Fitting an antibody Fv to the flagellar protein FlbD

The starting design is an antibody Fv modelled against FlbD, a flagellar protein from Solirubrobacterales. All structures and binding outcomes here are computed predictions, not measurements.

Target sequence: MIELHKLSHEREPFRLNPDLVERVDASPDCHVTLTTGTRIAVCESVDEVIARIKAWRVEVLSEALRKSR

Starting design: VH: EVQLVESGGGLVQPGGSLRLSCAASGFTFSDYEMNWVRQAPGKGLEWVGEIDIEFFNGTTHYAESVKGRFTISRDDSKNSLYLQMNSLKTEDTAVYYCARPAASRTRGRSYLGGFDPWGQGTTVTVSS VL: DIVMTQTPLSLSVTPGQPASISCKSSQSLVYKNGVTFLNWVLQKPGQSPQRLIYEVSNRASGVPDRFSGSGSGTDFTLKISRVEAEDVGVYYCMQELSAPTFGQGTKLEIK

Backbone model:
Amino acid sequence: MIELHKLSHEREPFRLNPDLVERVDASPDCHVTLTTGTRIAVCESVDEVIARIKAWRVEVLSEALRKSR
Amino acid sequence: EVQLVESGGGLVQPGGSLRLSCAASGFTFSDYEMNWVRQAPGKGLEWVGEIDIEFFNGTTHYAESVKGRFTISRDDSKNSLYLQMNSLKTEDTAVYYCARPAASRTRGRSYLGGFDPWGQGTTVTVSS
Amino acid sequence: DIVMTQTPLSLSVTPGQPASISCKSSQSLVYKNGVTFLNWVLQKPGQSPQRLIYEVSNRASGVPDRFSGSGSGTDFTLKISRVEAEDVGVYYCMQELSAPTFGQGTKLEIK
Repeated sequence: MIELHKLSHEREPFRLNPDLVERVDASPDCHVTLTTGTRIAVCESVDEVIARIKAWRVEVLSEALRKSR
Repeated sequence: EVQLVESGGGLVQPGGSLRLSCAASGFTFSDYEMNWVRQAPGKGLEWVGEIDIEFFNGTTHYAESVKGRFTISRDDSKNSLYLQMNSLKTEDTAVYYCARPAASRTRGRSYLGGFDPWGQGTTVTVSS
Repeated sequence: DIVMTQTPLSLSVTPGQPASISCKSSQSLVYKNGVTFLNWVLQKPGQSPQRLIYEVSNRASGVPDRFSGSGSGTDFTLKISRVEAEDVGVYYCMQELSAPTFGQGTKLEIK
């Protein structure tokens, strides 16, 4: 799970399964489009979202590689 | 066409309660956070509160002036927004508008780009 | 709460002349992504409020190009290059960086 903040008046945090992310774009606000069709405006930039997705996948892969021989 | 129509306004005594409704049409209501805004007679606009979509558990936020007395709810199956007003005070006298964010989560535009549309308003008068 | 202060509170303009309305916020409205959450709202006599300008300078659909918004940080301006009779009403600035707050309003009249 990665943590993002919805673009709202209170900027509430939420956790997102990065495997559900279909597309991330800005115009000018960053939107995360899920494979379910849901689009979420987030406080993070496109680059921040991509970096968090990347960091999550590196962490998962690193753990899997440590456990294999 | 996109429309918001408020109803349920009226005359009520201080300490009383009133429930306002806002009927939405012409757009996918469940995709939009919704807001209440009020305007006291001869005064400016004051935001009352907001309610999120069900995807985010319908989380609500309120202006300090109404917190604890007002409750916002929604029924997506009826395309309806509600404002339950309890412990009413004379300073709650106003025209109450429901307002939709100009962009939906599904349209790719700025989410915080103001309200469009606004309803026509319903008048609440709190007096003895 | 972010306080929004408008000047003037009332404005009387000869038709065809320009008008300018100032709005100041108690703190910067610029969000970290560079977007500034400042909107302008018009309420014509006897009508509901309507969206006029969003994100400082973008005109809402159907708003004539004689309306322009500008500013940055805490200082914002709405300009009407040539006032027409249909422009009468009360103009509000509104911030959405946090819980929405409005300026006091500026009443525009034709003299």

Binder residues carry H: for the heavy chain or L: for the light chain and are numbered sequentially along each. Target residues have no prefix.

At the start, H:Glu50, H:Leu112, L:Glu96 and L:Pro100 gather around His9, in a target loop. In CDR-H2, H:Asp52 forms a salt bridge with Lys6, while H:Phe55 and H:Phe56 lie against Ile40. Each mutant is made from, and compared with, the best design so far, called the reference.

Problem 1. Is glutamine in place of L:Glu96, in CDR-L3, likely to strengthen binding?

Solution. Yes, likely by a large margin. The glutamate hydrogen-bonds to His9, whereas the glutamine packs against it and makes a backbone hydrogen bond to Arg11. The pose shifts: H:Asp31 gains a salt bridge with Arg39 and H:Glu33 meets Ser8, while H:His61 leaves Glu10 and Glu12. Removing a charge while keeping a polar side chain of similar size may allow a better seating. This mutant becomes the reference.

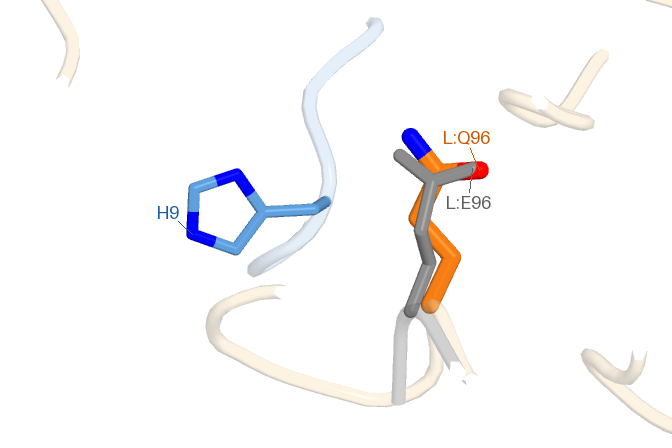
Glutamine in place of L:Glu96 near His9, with the old binder overlaid on the new pose; close-ups show old side chains gray, new ones orange and target residues blue. The close-ups each come from a single predicted structure, whose polar contacts are dashed; the text goes by what most predictions agree on, which may be fewer bonds.

Problem 2. What is the expected binding outcome of lysine in place of H:Ser104 together with histidine in place of L:Ala99?

Solution. Probably greatly diminished binding. In the reference, H:Ser104 in CDR-H3 grazes Asp29, and the backbone of L:Ala99 in CDR-L3 hydrogen-bonds to Glu10. The mutant has no reliable pose. Either larger side chain might crowd the interface, but their effects cannot be separated.

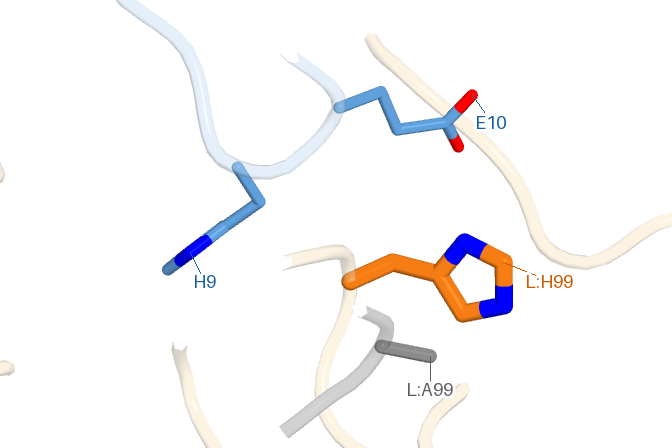
Histidine in place of L:Ala99, with His9 and Glu10.

Problem 3. By your best estimate, do leucine in place of L:Tyr31 and isoleucine in place of L:Gln96 strengthen, weaken or preserve binding?

Solution. They weaken it sharply, by this estimate. The CDR-L1 tyrosine rests on Arg11, and the glutamine contacts both His9 and Arg11. The mutant cannot be placed with confidence, perhaps because two partners of this polar loop become purely hydrophobic at once.

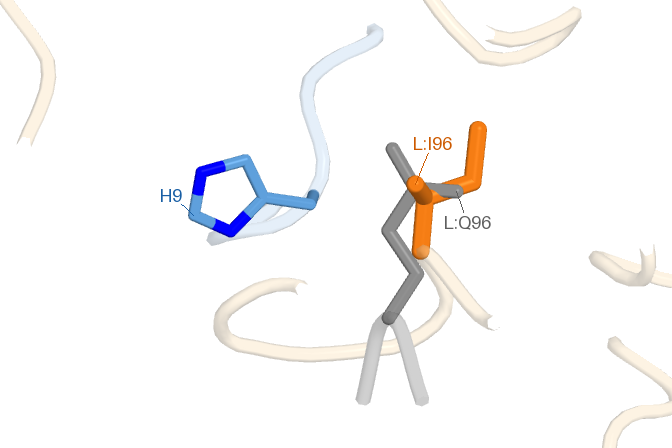
Isoleucine in place of L:Gln96, with His9.

Problem 4. What does leucine in place of H:Tyr111, in CDR-H3, do to predicted affinity?

Solution. It greatly reduces predicted affinity. The tyrosine lies against Arg11 and Cys43, and with leucine no dependable pose emerges. A broad aromatic ring may supply a packing surface, or support for the loop, that a shorter, branched side chain cannot.

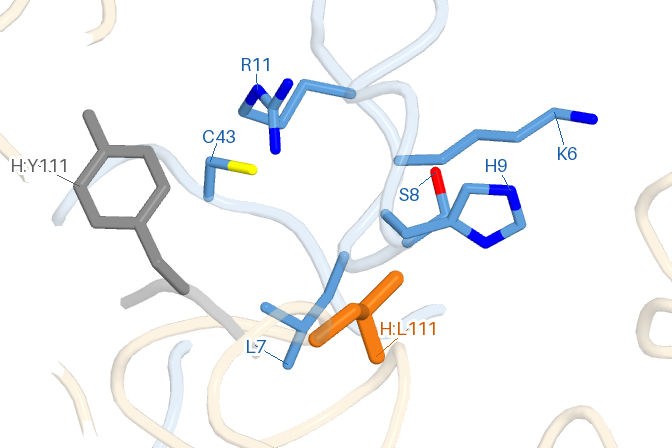
Leucine in place of H:Tyr111, overlaid on the reference pose, with Lys6 through His9, Arg11 and Cys43.

Problem 5. Is alanine in place of H:Gly113, combined with leucine in place of L:Phe37, neutral for binding?

Solution. No, it is predicted to be beneficial. Neither glycine nor alanine at this CDR-H3 position makes steady contact with the target, and the CDR-L1 leucine only brushes Arg11, against which the phenylalanine packs.

Elsewhere, H:Ala103 moves from Leu7 to Asp29, H:Arg105 reaches Ala26, and H:Arg109 leaves Cys43. H:Ser110 trades its hydrogen bond to Asp29 for one to the Cys30 backbone. The benefit may come indirectly from this resettling of CDR-H3, and neither substitution can be credited alone. Both are carried into the new reference.

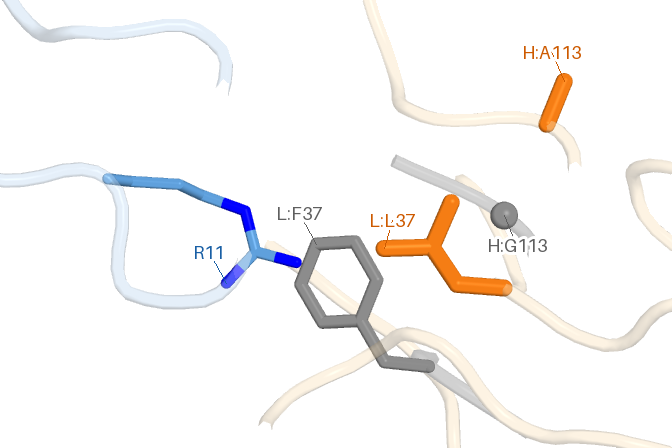
Leucine in place of L:Phe37 and alanine in place of H:Gly113, with Arg11.

Problem 6. Does the mutant with tryptophan in place of H:Ser110, in CDR-H3, gain or lose affinity?

Solution. It is predicted to lose affinity. The serine touches Leu7 and Asp29 and hydrogen-bonds to the backbones of Cys30 and Cys43. Tryptophan keeps the main-chain bond with Cys43 and adds packing on Ala26 and Pro28, but gives up the Cys30 bond, while H:Arg105 stops packing against Pro28. The added surface apparently does not repay those losses.

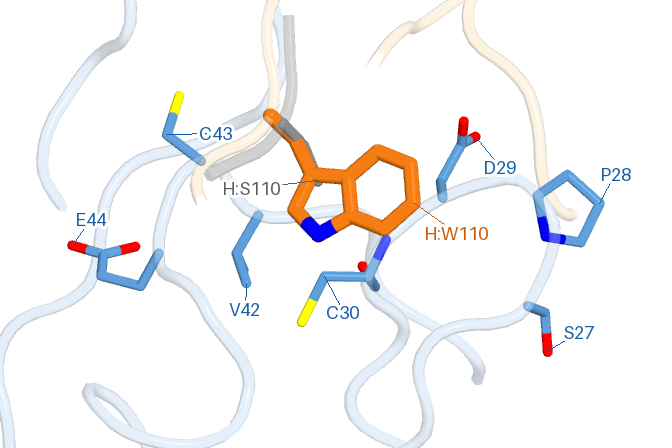
Tryptophan in place of H:Ser110, with Ser27 through Cys30 and Val42 through Glu44.

Problem 7. Is tyrosine in place of L:Leu97, in CDR-L3, likely to strengthen binding?

Solution. No, it is probably neutral. Both residues hydrogen-bond to Arg11 through their backbone, which may be why the side chain matters little. The reference keeps its leucine.

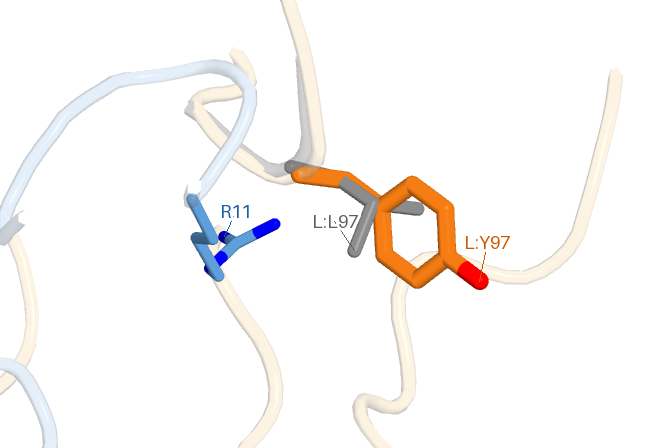
Tyrosine in place of L:Leu97, with Arg11.

Problem 8. What outcome is expected from histidine in place of H:Gly108 plus threonine in place of L:Ala99?

Solution. Probably much weaker binding. The CDR-H3 glycine skims Glu44, Ser45 and Val46, and the histidine skims only Ser45. The threonine loses alanine's backbone hydrogen bond to Glu10, and the bond from H:Ser110 to Cys30 also disappears. Small residues may help these loops hold their shape, though either substitution could be responsible.

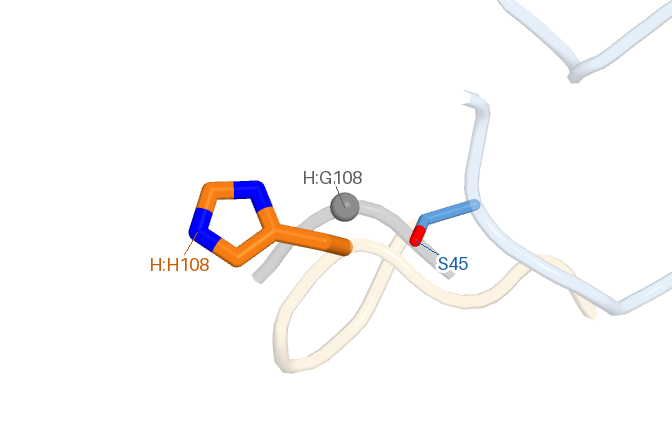
Histidine in place of H:Gly108, with Ser45.

Problem 9. Would you estimate that methionine in place of L:Gln96 strengthens, weakens or preserves binding?

Solution. It weakens binding, by this estimate. In the current reference, the glutamine both packs against and hydrogen-bonds to His9, and its backbone bonds to Arg11. Methionine makes only glancing contact with either. Although H:Asn35 picks up a bond to His9, a nonpolar side chain of similar length seems a poor substitute for the amide.

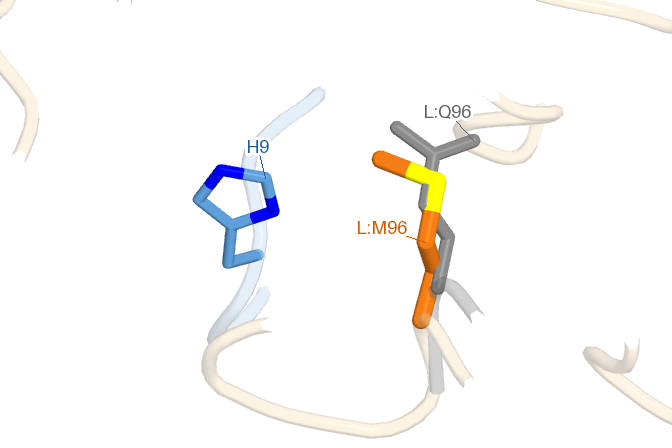
Methionine in place of L:Gln96, with His9.

Problem 10. What does glutamine in place of H:Arg105, in CDR-H3, do to affinity?

Solution. It reduces the modelled affinity. Both residues touch Pro28 and hydrogen-bond to its backbone, but glutamine meets Asp29 instead of Ala26. Farther away, H:Phe115 loses contact with His9, and L:Gln96 loses its hydrogen bond there. Arginine's longer reach may help seat the whole interface.

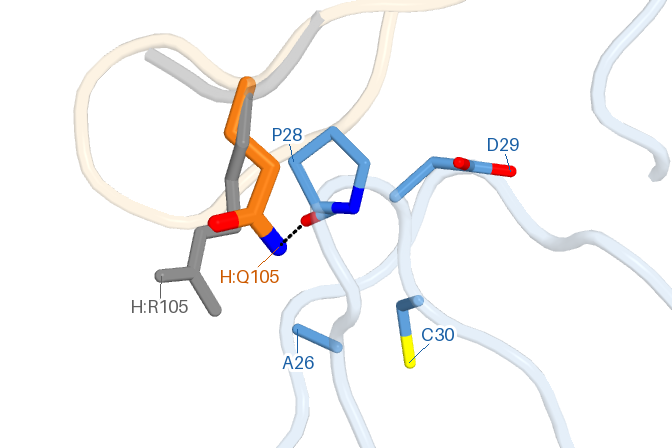
Glutamine in place of H:Arg105, with Ala26, Pro28, Asp29 and Cys30.

Problem 11. Is glutamate in place of H:Phe56, in CDR-H2, a neutral change for binding?

Solution. No, it is predicted to be highly detrimental. The phenylalanine nestles against Lys6, Phe14 and Ile40, and glutamate exchanges all that packing for a salt bridge with Lys6. An ion pair probably cannot compensate for uncovering a hydrophobic patch, especially as Lys6 already has a partner in H:Asp52.

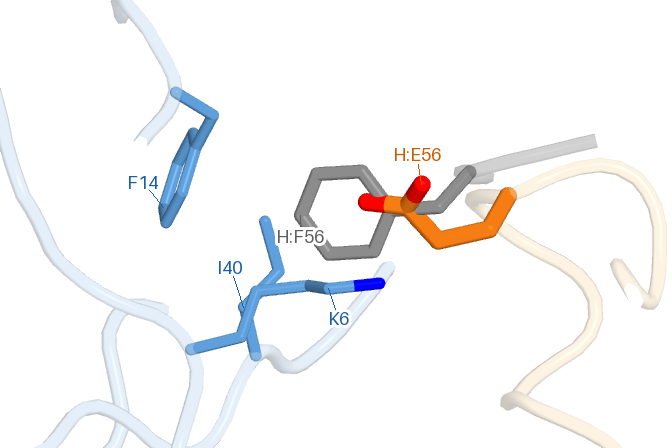
Glutamate in place of H:Phe56, with Lys6, Phe14 and Ile40.

Problem 12. Is affinity gained or lost with alanine in place of L:Gln96 and isoleucine in place of L:Pro100?

Solution. The prediction is a loss. Isoleucine touches His9 as the CDR-L3 proline does. Alanine retains the backbone bond to Arg11 but loses glutamine's packing and hydrogen bond with His9. That is a plausible cause, although removing proline's rigidity could also contribute.

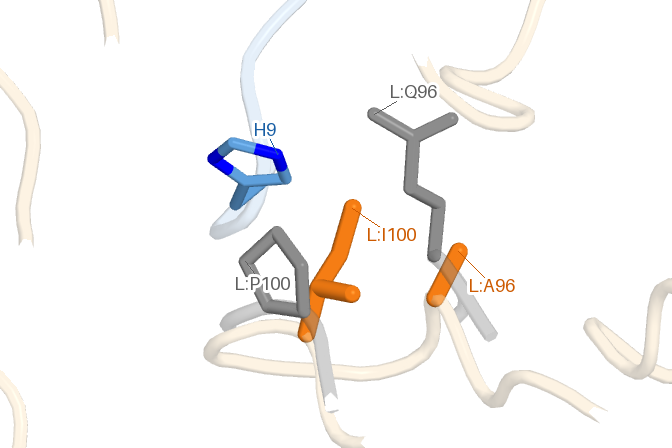
Alanine in place of L:Gln96 and isoleucine in place of L:Pro100, with His9.

Problem 13. Is phenylalanine in place of H:Leu112, in CDR-H3, likely to strengthen binding?

Solution. No, it probably weakens it severely. Both side chains lie against Leu7, Ser8 and His9, so their own contacts do not explain the result. Elsewhere, H:Arg105 loses its packing on Ala26 and Pro28, H:Phe115 leaves His9, and H:Asp52 approaches the like-charged Glu12. The bulkier ring may push the binder out of register.

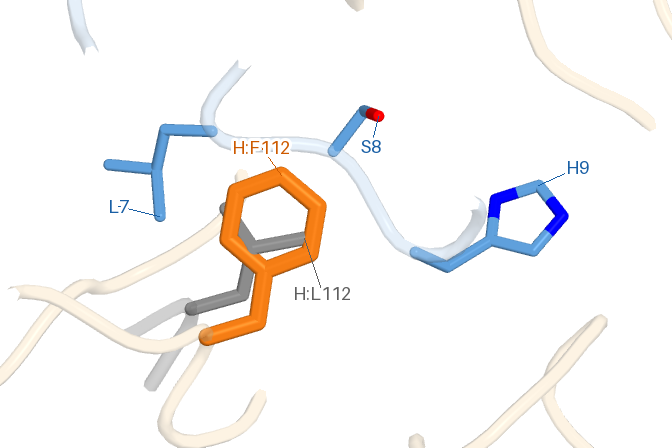
Phenylalanine in place of H:Leu112, with Leu7, Ser8 and His9.

Problem 14. What is the expected outcome of tyrosine in place of H:Phe56 with lysine in place of H:Arg109?

Solution. Probably diminished binding. Tyrosine keeps Lys6 and Phe14 but loses Ile40. In CDR-H3, lysine preserves the salt bridge to Glu48 and avoids arginine's closeness to the like-charged Arg52, yet no longer packs against Glu48. L:Gln96 also loses its bond to His9. Both conservative substitutions shed packing, so either could account for the decline.

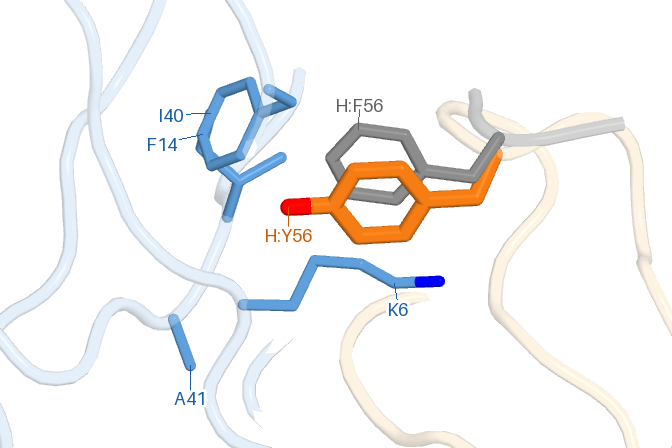
Tyrosine in place of H:Phe56, with Lys6, Phe14, Ile40 and Ala41.

Problem 15. By your estimate, does phenylalanine in place of H:Ser110 strengthen, weaken or preserve binding?

Solution. It weakens binding greatly, by this estimate. No trustworthy pose is found. Like tryptophan, phenylalanine adds bulk and lacks serine's hydroxyl for bonding to the Cys30 backbone. Size alone cannot explain the severity, since the larger tryptophan fares less badly.

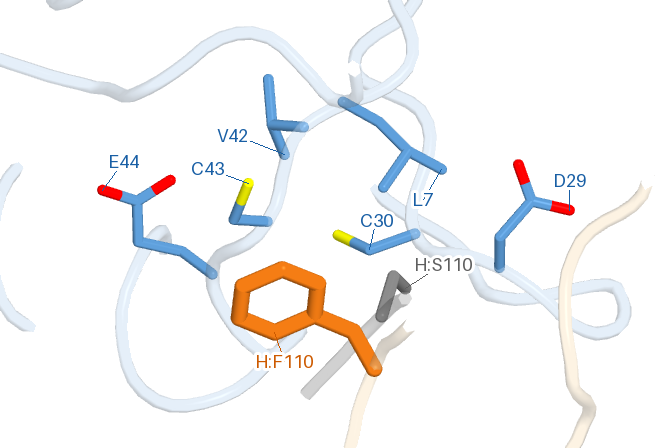
Phenylalanine in place of H:Ser110, overlaid on the reference pose, with Leu7, Asp29, Cys30 and Cys43.

Problem 16. What do serine in place of H:Arg109 and valine in place of L:Gln96 do to affinity?

Solution. They reduce computed affinity steeply. The mutant's pose is too uncertain to give contacts. Serine cannot reproduce arginine's salt bridge with Glu48, nor valine the amide's hydrogen bond to His9, so two separate anchors may be lost together.

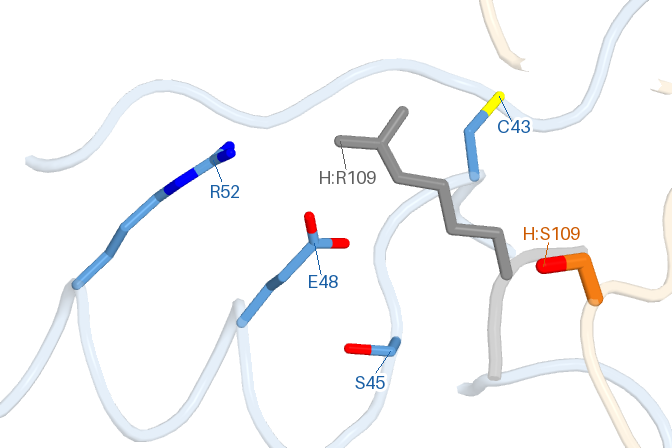
Serine in place of H:Arg109, overlaid on the reference pose, with Cys43, Ser45, Glu48 and Arg52.

Problem 17. Is threonine in place of H:Ser110, together with methionine in place of L:Gln96, neutral for binding?

Solution. No, it is predicted to be strongly detrimental. Methionine again scarcely reaches His9 and Arg11. Threonine keeps serine's contacts except for the hydrogen bond to Cys30. Methionine alone costs less in Problem 9, which suggests that even threonine's extra methyl group is unwelcome, at least in this pairing.

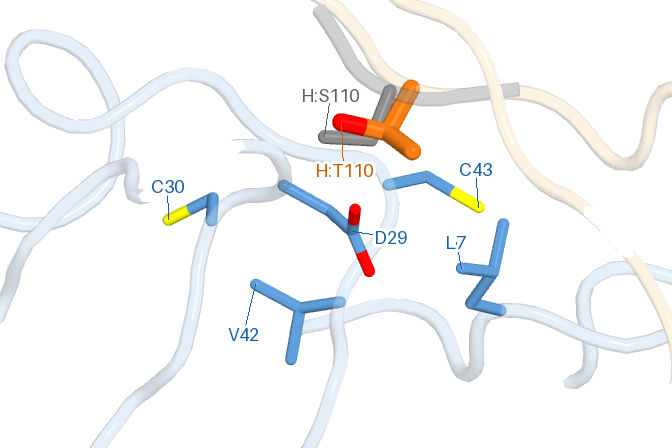
Threonine in place of H:Ser110, with Leu7, Asp29, Cys30, Val42 and Cys43.

Problem 18. Does the mutant with tryptophan in place of H:Ile53, in CDR-H2, gain or lose affinity?

Solution. It is expected to lose affinity. Isoleucine only grazes Arg39, whereas tryptophan packs against Lys6 and Ala41, and H:His61 gains a hydrogen bond to Glu12. These added contacts leave the decline unexplained.

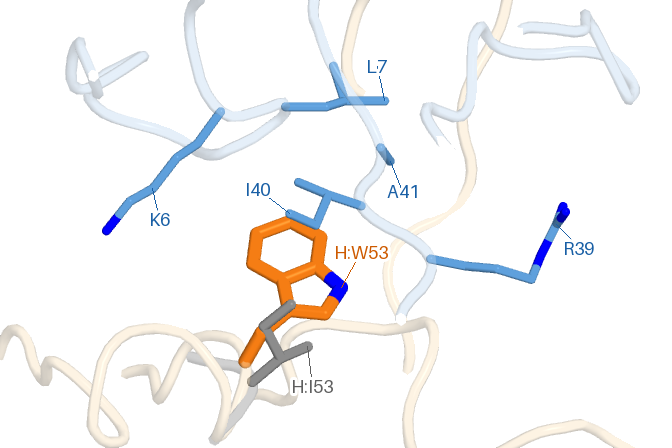
Tryptophan in place of H:Ile53, with Lys6, Leu7 and Arg39 through Ala41.

The best design overall is the reference from Problem 5, with glutamine in place of L:Glu96, alanine in place of H:Gly113 and leucine in place of L:Phe37. Its interface is confidently modelled, and it is predicted to bind far better than the starting design.

Final design: VH: EVQLVESGGGLVQPGGSLRLSCAASGFTFSDYEMNWVRQAPGKGLEWVGEIDIEFFNGTTHYAESVKGRFTISRDDSKNSLYLQMNSLKTEDTAVYYCARPAASRTRGRSYLAGFDPWGQGTTVTVSS VL: DIVMTQTPLSLSVTPGQPASISCKSSQSLVYKNGVTLLNWVLQKPGQSPQRLIYEVSNRASGVPDRFSGSGSGTDFTLKISRVEAEDVGVYYCMQQLSAPTFGQGTKLEIK

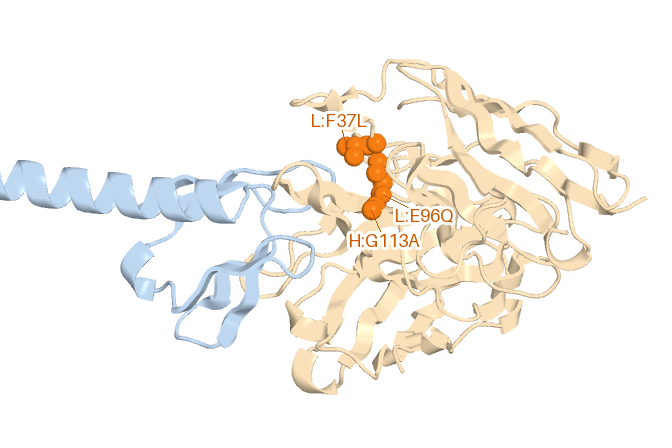
The whole final complex, with the target pale blue, the binder pale orange and side chains that differ from the start as orange spheres.

The predictions favor a binder that closely surrounds the target's His9 loop. They prefer a neutral amide at L:Gln96 to either glutamate or methionine, and leucine at H:Leu112 to phenylalanine. H:Glu50, H:Phe115 and L:Pro100 complete the site, while CDR-L3 backbone bonds hold Glu10 and Arg11. Nearby, the Phe14 and Ile40 patch favors the nonpolar ring of H:Phe56, with H:Phe55 alongside and salt bridges from H:Asp52 to Lys6 and H:Asp31 to Arg39.

In CDR-H3, the predictions favor a small hydroxyl side chain at H:Ser110, a long arginine at H:Arg105 and, less certainly, H:Arg109 facing Glu48. The aromatic H:Tyr111 appears worth keeping, though it is tested only in an earlier reference, and H:Ala113 and L:Leu37 are supported only as a pair. The changes to avoid, by these predictions, are added bulk at H:Ser110, H:Leu112 or H:Ile53, a negative charge on the hydrophobic patch, and loss of the amide beside His9.